# Side-chain replacements in a minibinder against a *Comamonas terrigena* DUF3106 protein

A surface that mixes positive charges with aromatic and aliphatic side chains poses a chemical problem: a binder must cover the nonpolar groups without leaving the charged ones stripped of water and unpaired. The largely helical site studied here, on a DUF3106 domain-containing protein from *Comamonas terrigena*, is such a surface. All structures and effects on binding were computed, and none was tested experimentally.

Target sequence: MIGAERGPASKTCSPECQRDRNNDKEKKRYQRVKLTPAWQETRTDYLARLKDRLQNDAAFAARYVAGRRAAVRKYRAELEKDPVRWAKYQERHRAWFHNLTPEQRDNARAQNRAWYANLDPEFKRLFLLQLREKRAHKRLQELEGLHGQE

Starting binder: NDDDDYDEFQIAQREFKKQLNDLQDQFKSSGGSSSPEIIKKMKKAISKIMDSFMEFFPDFDFDFDD

In silico complex, binder last:
């Protein structure tokens, strides 16, 4: 094998190049550490504390959600530039959702039903009307897709 | 980051409910369903909140039927 071009001379690595290498190194370390029992216990404790803080600190919760959404939108915007990567992302996301266990899915529904039961009756009616409109619009889009084979 | 997708789902549901709770409070302090203008604004705001959630989770079934 003749691939001896990996010289360590790094005098031309741009800041973006350095960031990319650091990011890749952290991803590989993260995958390796993630498999250890100690890491799993520490992450469980972290997630429990995070959940508690999200429930009890409204200002923190708002900042956390906003930051997560901004990061996801930024990531998706990069993926959308490449139709192959975007399609792969969408398929992976759909597969994850379909692979939720019945218990995970039922737990999410039960939490939403509890929240829904406590809504003001007049507001609840407006919410249901909008939900029905979104469902109807989705059905119409599916029918238009079939009909577009004319 | 397989765990990131489930975390995103849980956080999105919490934010969805918080946004709607805040909107509900605005609806009630504005006189509720006594004003067609308030109803119209609330429907639009609810629709936007639903669109934001459905952008990430279009196949989730809310299942609120009584």
């Amino acid at each position: 094998m003749i691939g001896a071009e990996r010289g360590p001379a790094s005098k031309t690595c741009s800041p973006e190049c350095q960031r990319d290498r650091n990011n890749d190194k952290e991803k590989k370390r993260y995958q390796r550490v993630k498999l250890t029992p100690a890491w799993q216990e520490t992450r469980t404790d972290y997630l429990a504390r995070l959940k508690d803080r999200l429930q009890n600190d409204a200002a923190f919760a708002a900042r956390y959600v906003a930051g997560r959404r901004a990061a996801v939108r930024k990531y998706r915007a990069e993926l959308e530039k490449d139709p192959v990567r975007w399609a792969k992302y969408q398929e992976r996301h759909r597969a994850w959702f379909h692979n939720l266990t019945p218990e995970q899915r039922d737990n999410a529904r039960a939490q939403n039903r509890a929240w829904y039961a406590n809504l003001d009756p007049e507001f609840k009616r407006l919410f249901l009307l909008q939900l029905r409109e979104k469902r109807a619009h989705k059905r119409l889009q599916e029918l238009e897709g079939l009909h577009g084979q004319e | 980051n397989d765990d990131d997708d489930y975390d995103e789902f849980q956080i999105a549901q919490r934010e969805f409910k918080k946004q709607l709770n805040d909107l509900q409070d605005q609806f009630k302090s504005s006189g509720g369903s006594s004003s067609p203008e308030i109803i119209k604004k609330m429907k639009k705001a609810i629709s936007k909140i639903m669109d934001s959630f459905m952008e990430f989770f279009p196949d989730f079934d809310f299942d609120f039927d009584d």

The 66-residue binder comprised two helices and an acidic, phenylalanine-rich tail. Each design was made from, and compared with, the best one so far, termed the parent. Replacements always refer to the binder.

## 1. Asp4Glu/Lys43Thr

Asp4Glu/Lys43Thr left predicted binding essentially unchanged. In helix 1, the longer Glu4 formed a salt bridge with target Arg43 that aspartate had lacked. In helix 2, Thr43 kept contact with target Gln130 but lost Leu126. The gain and loss may have offset each other, and neither replacement was retained.

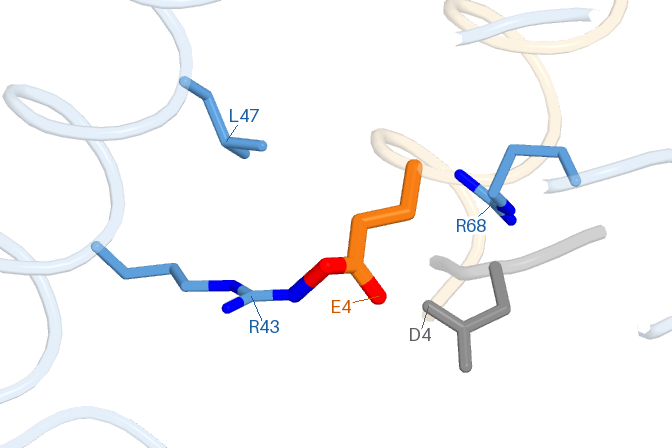
Asp4Glu near target Arg43, Leu47 and Arg68, with the old side chain in gray, the new one in orange and target residues in blue. Dashes in these pictures mark polar contacts in a single prediction; the text counts only contacts that most of the models share.

## 2. Leu23Ala/Met50Phe

Leu23Ala/Met50Phe performed like the parent in silico and was not kept. Ala23 still touched target Phe123 despite its smaller size, while Phe50 occupied methionine's place against target Phe127, Gln130, Leu131 and Lys134. Both positions remained nonpolar and kept their partners.

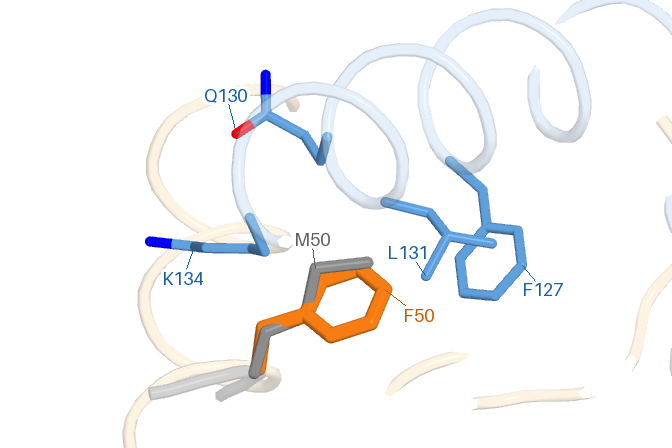
Met50Phe beside target Phe127, Gln130, Leu131 and Lys134.

## 3. Tyr6Glu/Glu15Asp/Ser33Asn/Asp51Arg

With Tyr6Glu/Glu15Asp/Ser33Asn/Asp51Arg, the modelled interface was no better or worse, so the parent stood. Asp15 traded contact with target Val65 for a salt bridge to Arg69. However, Glu6 lost target Leu100, Asn33 lost the hydrogen bonds to target Glu122, and Arg51 put a like charge beside target Lys134 in place of a salt bridge. The contacts do not readily explain this tolerance.

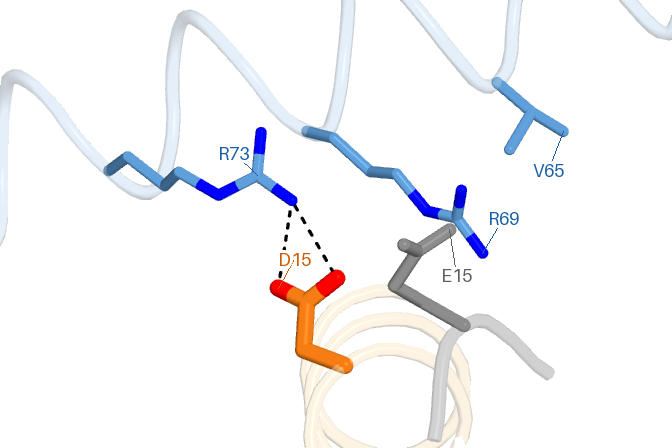
Glu15Asp near target Val65, Arg69 and Arg73.

## 4. Asp5Thr/Phe27Trp

Asp5Thr/Phe27Trp had no clear effect on predicted binding and was set aside. Thr5 lay against target Trp96, as aspartate had. Trp27, in helix 1, retained target Glu122 and Phe123 but lost Leu126, so the larger ring found no additional partner.

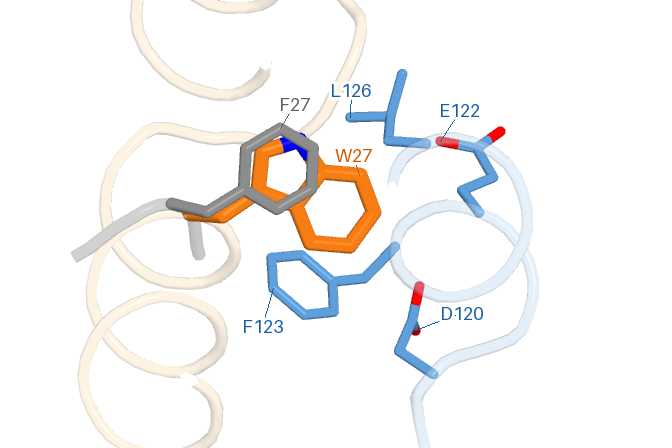
Phe27Trp with target Asp120, Glu122, Phe123 and Leu126.

## 5. Glu15Asp/Phe64Ile

The predicted stability of the complex held steady with Glu15Asp/Phe64Ile, and the parent remained. Asp15 again paired with target Arg69. In the tail, Ile64 kept target Asn112, Tyr116 and Phe127, exchanging Trp115 for Arg113 and Leu131. A branched aliphatic group could apparently substitute for the ring here.

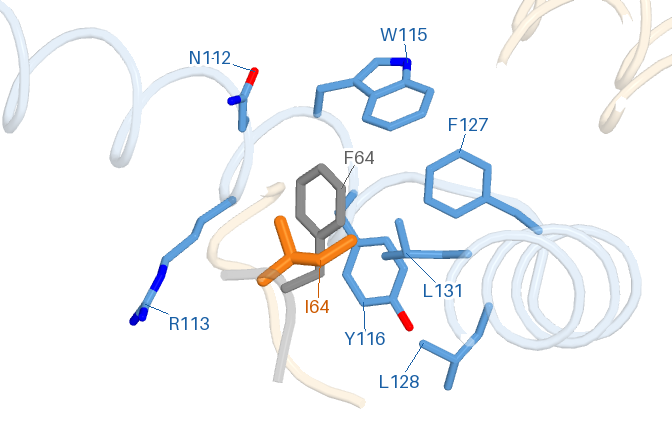
Phe64Ile among target Asn112, Arg113, Trp115, Tyr116, Phe127 and Leu131.

## 6. Arg14Tyr/Ser33Ala

Arg14Tyr/Ser33Ala matched the parent in silico and was not carried forward. Arg14 had touched target Leu54 and Gln55 and hydrogen-bonded to the Leu54 backbone, whereas Tyr14 rested against target Val65. In the loop between the helices, Ala33 held target Glu122 through its backbone alone. Neither original side-chain hydrogen bond appeared essential.

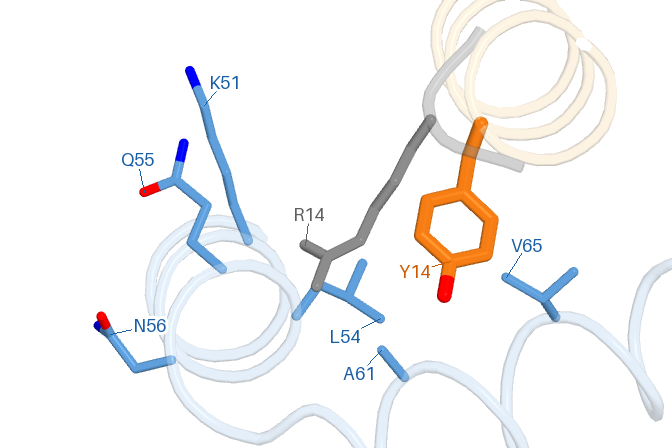
Arg14Tyr near target Leu54, Gln55 and Val65.

## 7. Asp7Leu/Glu8Leu/Ile39Val/Phe60Tyr

Predicted binding was stronger with Asp7Leu/Glu8Leu/Ile39Val/Phe60Tyr, which became the parent. Asp7 had lacked a consistent partner, but Leu7 nestled against target Leu50 and Lys51. Position 8 shifted from target Val72 to Arg68, and Val39 made firmer contact with target Leu126. Tyr60 stayed against target Phe97 and added a hydrogen bond to Asn112.

Leucine suits both nonpolar residues and the hydrocarbon stems of lysine and arginine, while tyrosine adds a polar tip to an existing ring. These features plausibly helped, although no replacement was isolated.

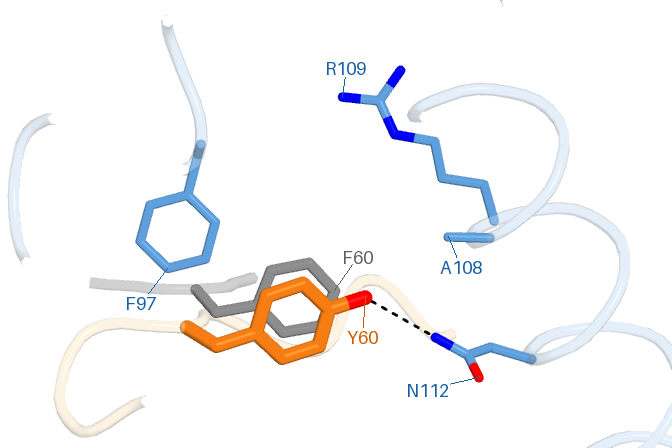
Phe60Tyr beside target Phe97, Ala108, Arg109 and Asn112.

## 8. Asp4Glu/Lys17Leu

Asp4Glu/Lys17Leu was predicted to stabilize the complex and was adopted. Where Asp4 had only grazed the target, Glu4 reached its Leu50 and hydrogen-bonded to its Tyr64. Leu17 gave up lysine's hydrogen bond to target Asn112 but stayed against Trp115, placing an uncharged group beside the indole on a positively charged protein. Asp4Glu had brought no gain in design 1, but both the parent and the accompanying replacement differed, so the credit could not be assigned.

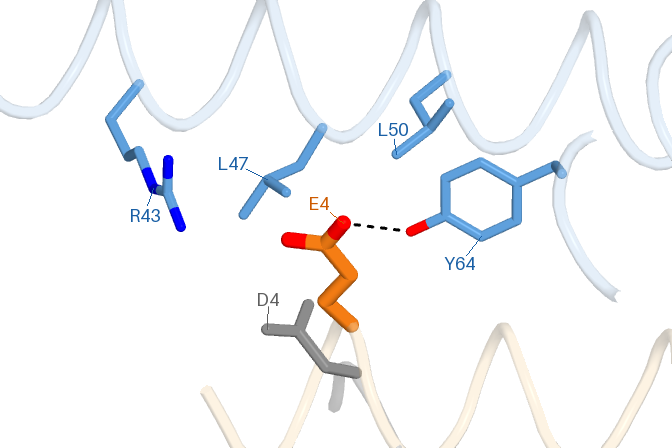
Asp4Glu with target Arg43, Leu47, Leu50 and Tyr64.

## 9. Phe53Leu/Phe56His

The modelled interface deteriorated with Phe53Leu/Phe56His, and both were discarded. Near the end of helix 2, Phe56 had spanned target Arg69, Val72, Arg73 and Arg76; His56 retained only Arg69 and Val72. Leu53 lost phenylalanine's marginal contact with target Arg69. A smaller, more polar ring at position 56 probably covered the arginine stems less well, though position 53 may also have contributed.

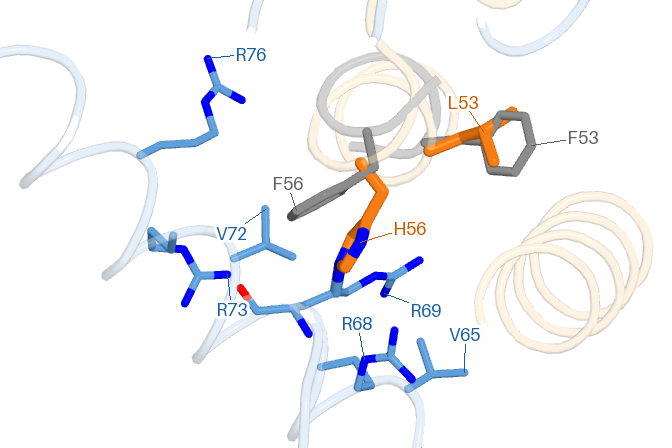
Phe56His and Phe53Leu near target Arg69, Val72, Arg73 and Arg76.

## 10. Met50Phe/Asp59Tyr

Met50Phe/Asp59Tyr outperformed the parent in silico and succeeded it. Phe50 again kept methionine's partners. In the tail, Asp59 had hydrogen-bonded to the target backbone from Trp96 to His98. Tyr59 instead lay along target Gln90, His93 and Arg94 and hydrogen-bonded to Gln90, an arrangement suited to a broad ring with a hydroxyl. The neutral result of design 2, which included Met50Phe, suggested a larger role for Tyr59 without establishing it.

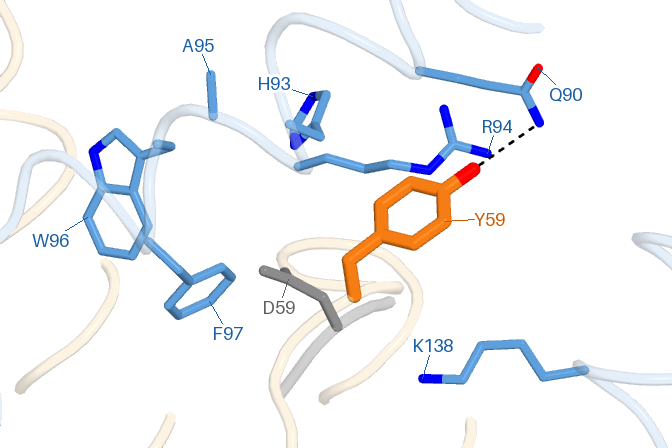
Asp59Tyr near target Gln90, His93, Arg94, Trp96 and Phe97.

## 11. Leu20Gly/Asp63Ser

Leu20Gly/Asp63Ser barely altered predicted binding and was not retained. Gly20 largely vacated the space beside target Trp115 and Phe127, and Ser63 forfeited salt bridges to target Arg109 and Arg113. New contacts from binder Phe16 and Met42, to target Phe127 and Phe123 respectively, may have compensated.

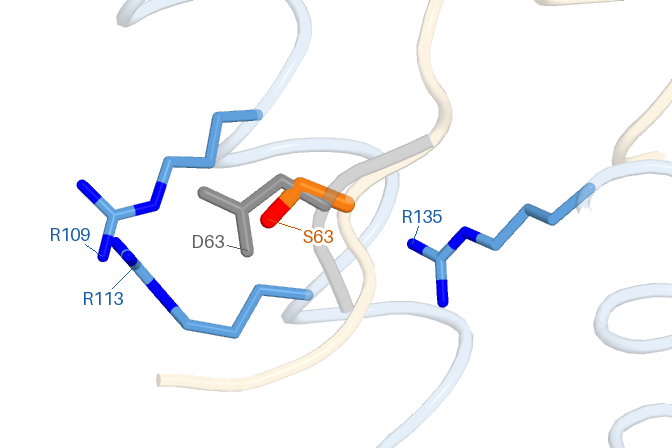
Asp63Ser near target Arg109, Arg113 and Arg135.

## 12. Leu7Ala/Glu15Ile

No net change in the modelled interface followed Leu7Ala/Glu15Ile, and the parent was kept. Ala7 retained target Lys51 but no longer reached Leu47 or Leu50, while Ile15 settled against target Val65, which glutamate had only brushed. Nonpolar contact lost at one position was perhaps recovered at the other.

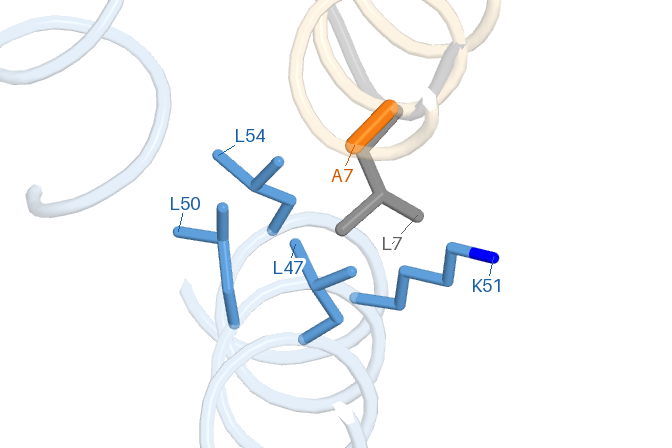
Leu7Ala beside target Leu47, Leu50, Lys51 and Leu54.

## 13. Asp5Gly/Phe9Leu

Asp5Gly/Phe9Leu was on a par with the parent in silico and was dropped. Gly5 lost the salt bridge to target Arg68 and most contact with Trp96. Leu9 retained target Trp96 but not Phe97 or Ala108. Why these losses cost so little was not evident from the contacts.

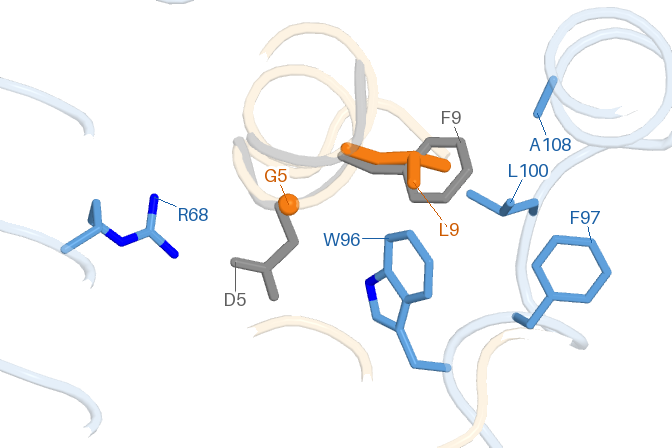
Phe9Leu and Asp5Gly near target Arg68, Trp96, Phe97 and Ala108.

## 14. Leu20Phe/Tyr60Phe

For Leu20Phe/Tyr60Phe, predicted binding was weaker, and the parent stood. Phe20 met target Trp115 and Phe127, as leucine had. Phe60 kept target Phe97 and gained Ala108 and a backbone hydrogen bond to Lys138, but lost the hydrogen bond to Asn112. Together with design 7, this suggested that the hydroxyl was useful, although extra bulk at position 20 could also have been responsible.

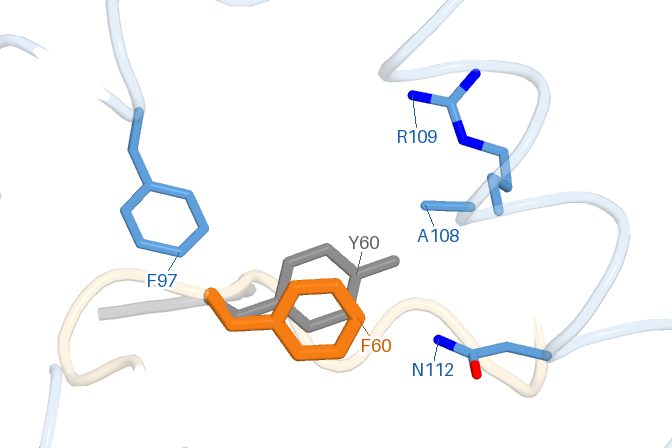
Tyr60Phe beside target Phe97, Ala108, Arg109 and Asn112.

## 15. Asp5Asn/Leu23Arg/Ile46Met/Asp63Glu

Asp5Asn/Leu23Arg/Ile46Met/Asp63Glu was predicted neither to stabilize nor to destabilize the complex and was not adopted. Asn5 held target Arg68 by a hydrogen bond instead of a salt bridge, and Glu63 paired with target Arg109 but not Arg113. Arg23 still touched target Phe123, presumably through its stem. Met46 preserved isoleucine's contacts with target Phe123, Leu126, Phe127 and Gln130.

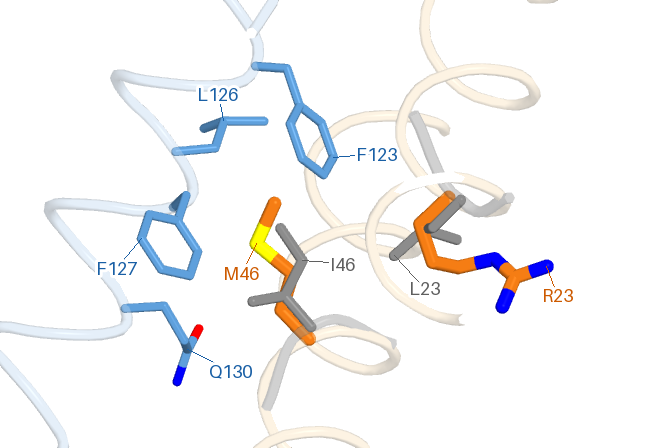
Ile46Met and Leu23Arg with target Phe123, Leu126, Phe127 and Gln130.

## 16. Leu7Tyr/Phe9Arg/Arg14Met/Phe50Met

Leu7Tyr/Phe9Arg/Arg14Met/Phe50Met underperformed by a wide margin in silico and was rejected. Tyr7 lost target Leu50, Met14 lost the hydrogen bond to the target's Leu54 backbone, and Met50 kept phenylalanine's partners. Arg9 retained target Trp96 and hydrogen-bonded to His93, but left Phe97 and Ala108.

Leucine at position 9 had shed the same contacts without a net penalty, so introducing a positive charge into this aromatic patch was a more plausible cause than lost contact alone. The other replacements could not be excluded.

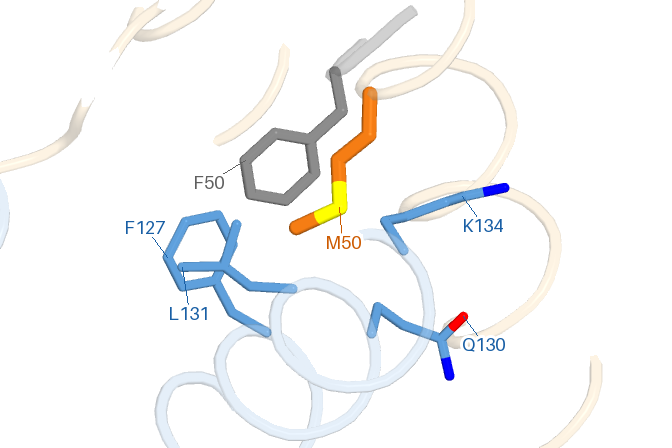
Phe50Met beside target Phe127, Gln130, Leu131 and Lys134.

## 17. Asp5Trp/Ile46Leu

Predicted binding stayed level with Asp5Trp/Ile46Leu, and neither was kept. Trp5 exchanged the salt bridge to target Arg68 for contact with His93, while remaining against Trp96. Leu46, like isoleucine and methionine, met target Phe123, Leu126, Phe127 and Gln130, suggesting that this patch accepted nonpolar side chains of varied shape.

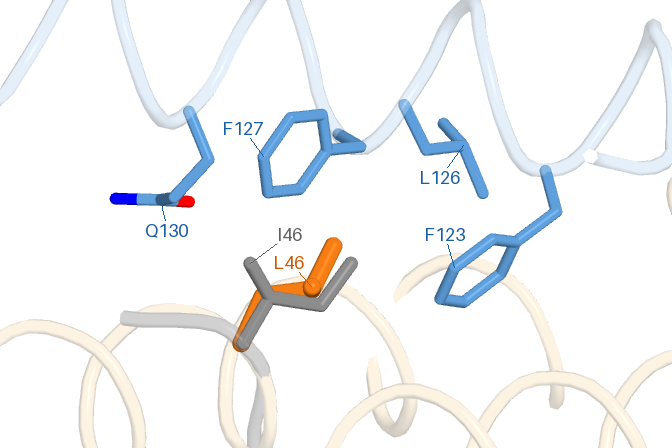
Ile46Leu among target Phe123, Leu126, Phe127 and Gln130.

## 18. Leu23Arg/Phe57Asp

Leu23Arg/Phe57Asp was predicted to destabilize the complex substantially and was discarded. Arg23 maintained contact with target Phe123, as in design 15, where it had been tolerated. Suspicion therefore fell on the start of the tail, where Phe57 had rested against target Trp96 and Phe97 and Asp57 touched only Trp96. A carboxylate there would cover less aromatic surface and probably shed water without gaining a countercharge.

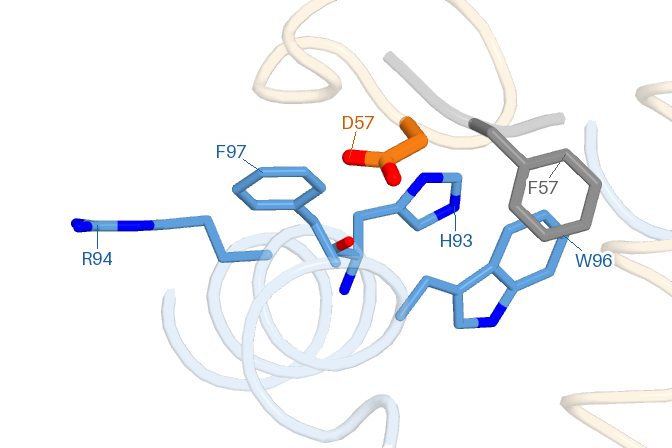
Phe57Asp near target His93, Arg94, Trp96 and Phe97.

## The resulting binder and the preferences of the site

Design 10 was the best overall, far outperforming the starting binder in silico with a confidently modelled interface. It carried Asp4Glu/Asp7Leu/Glu8Leu/Lys17Leu/Ile39Val/Met50Phe/Asp59Tyr/Phe60Tyr.

Final binder: NDDEDYLLFQIAQREFLKQLNDLQDQFKSSGGSSSPEIVKKMKKAISKIFDSFMEFFPYYDFDFDD

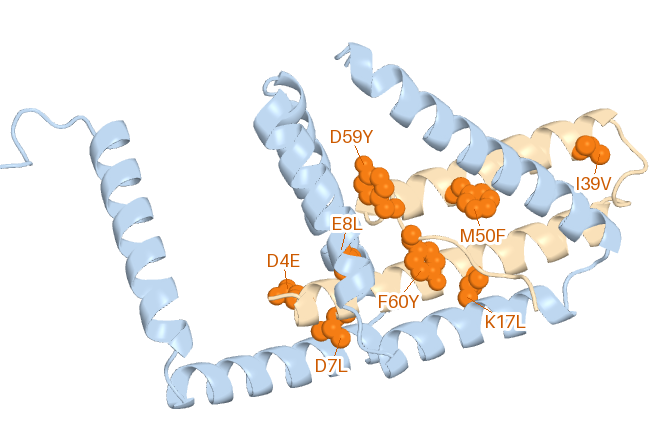
The final complex, with the target in pale blue, the binder in pale orange and side chains that differ from the start as orange spheres.

Because replacements were made in groups, preferences at single positions remained inferences. The predictions favored nonpolar cover of target Trp96 and Phe97 by binder Phe9 and Phe57, and a phenylalanine at binder position 56 beside target Arg69 and Val72. Tyrosines at binder positions 59 and 60 combined ring contact with hydrogen bonds to target Gln90 and Asn112. In helix 1, the favored set was leucine at 7, 8 and 17, facing target Leu50, Arg68 and Trp115 respectively, with Glu4 reaching target Arg43, Tyr46 and Tyr64.

Binder positions 46, 50 and 64 covered the target's nonpolar patch around Phe127 and accepted several hydrophobic shapes. Positions 5, 15, 23, 33 and 63 were permissive, and individual salt bridges often appeared dispensable. The predictions argued against smaller side chains at 53 and 56 together, against phenylalanine at both 20 and 60, and most strongly against designs that placed a charge at binder position 9 or 57, next to target Trp96 and Phe97.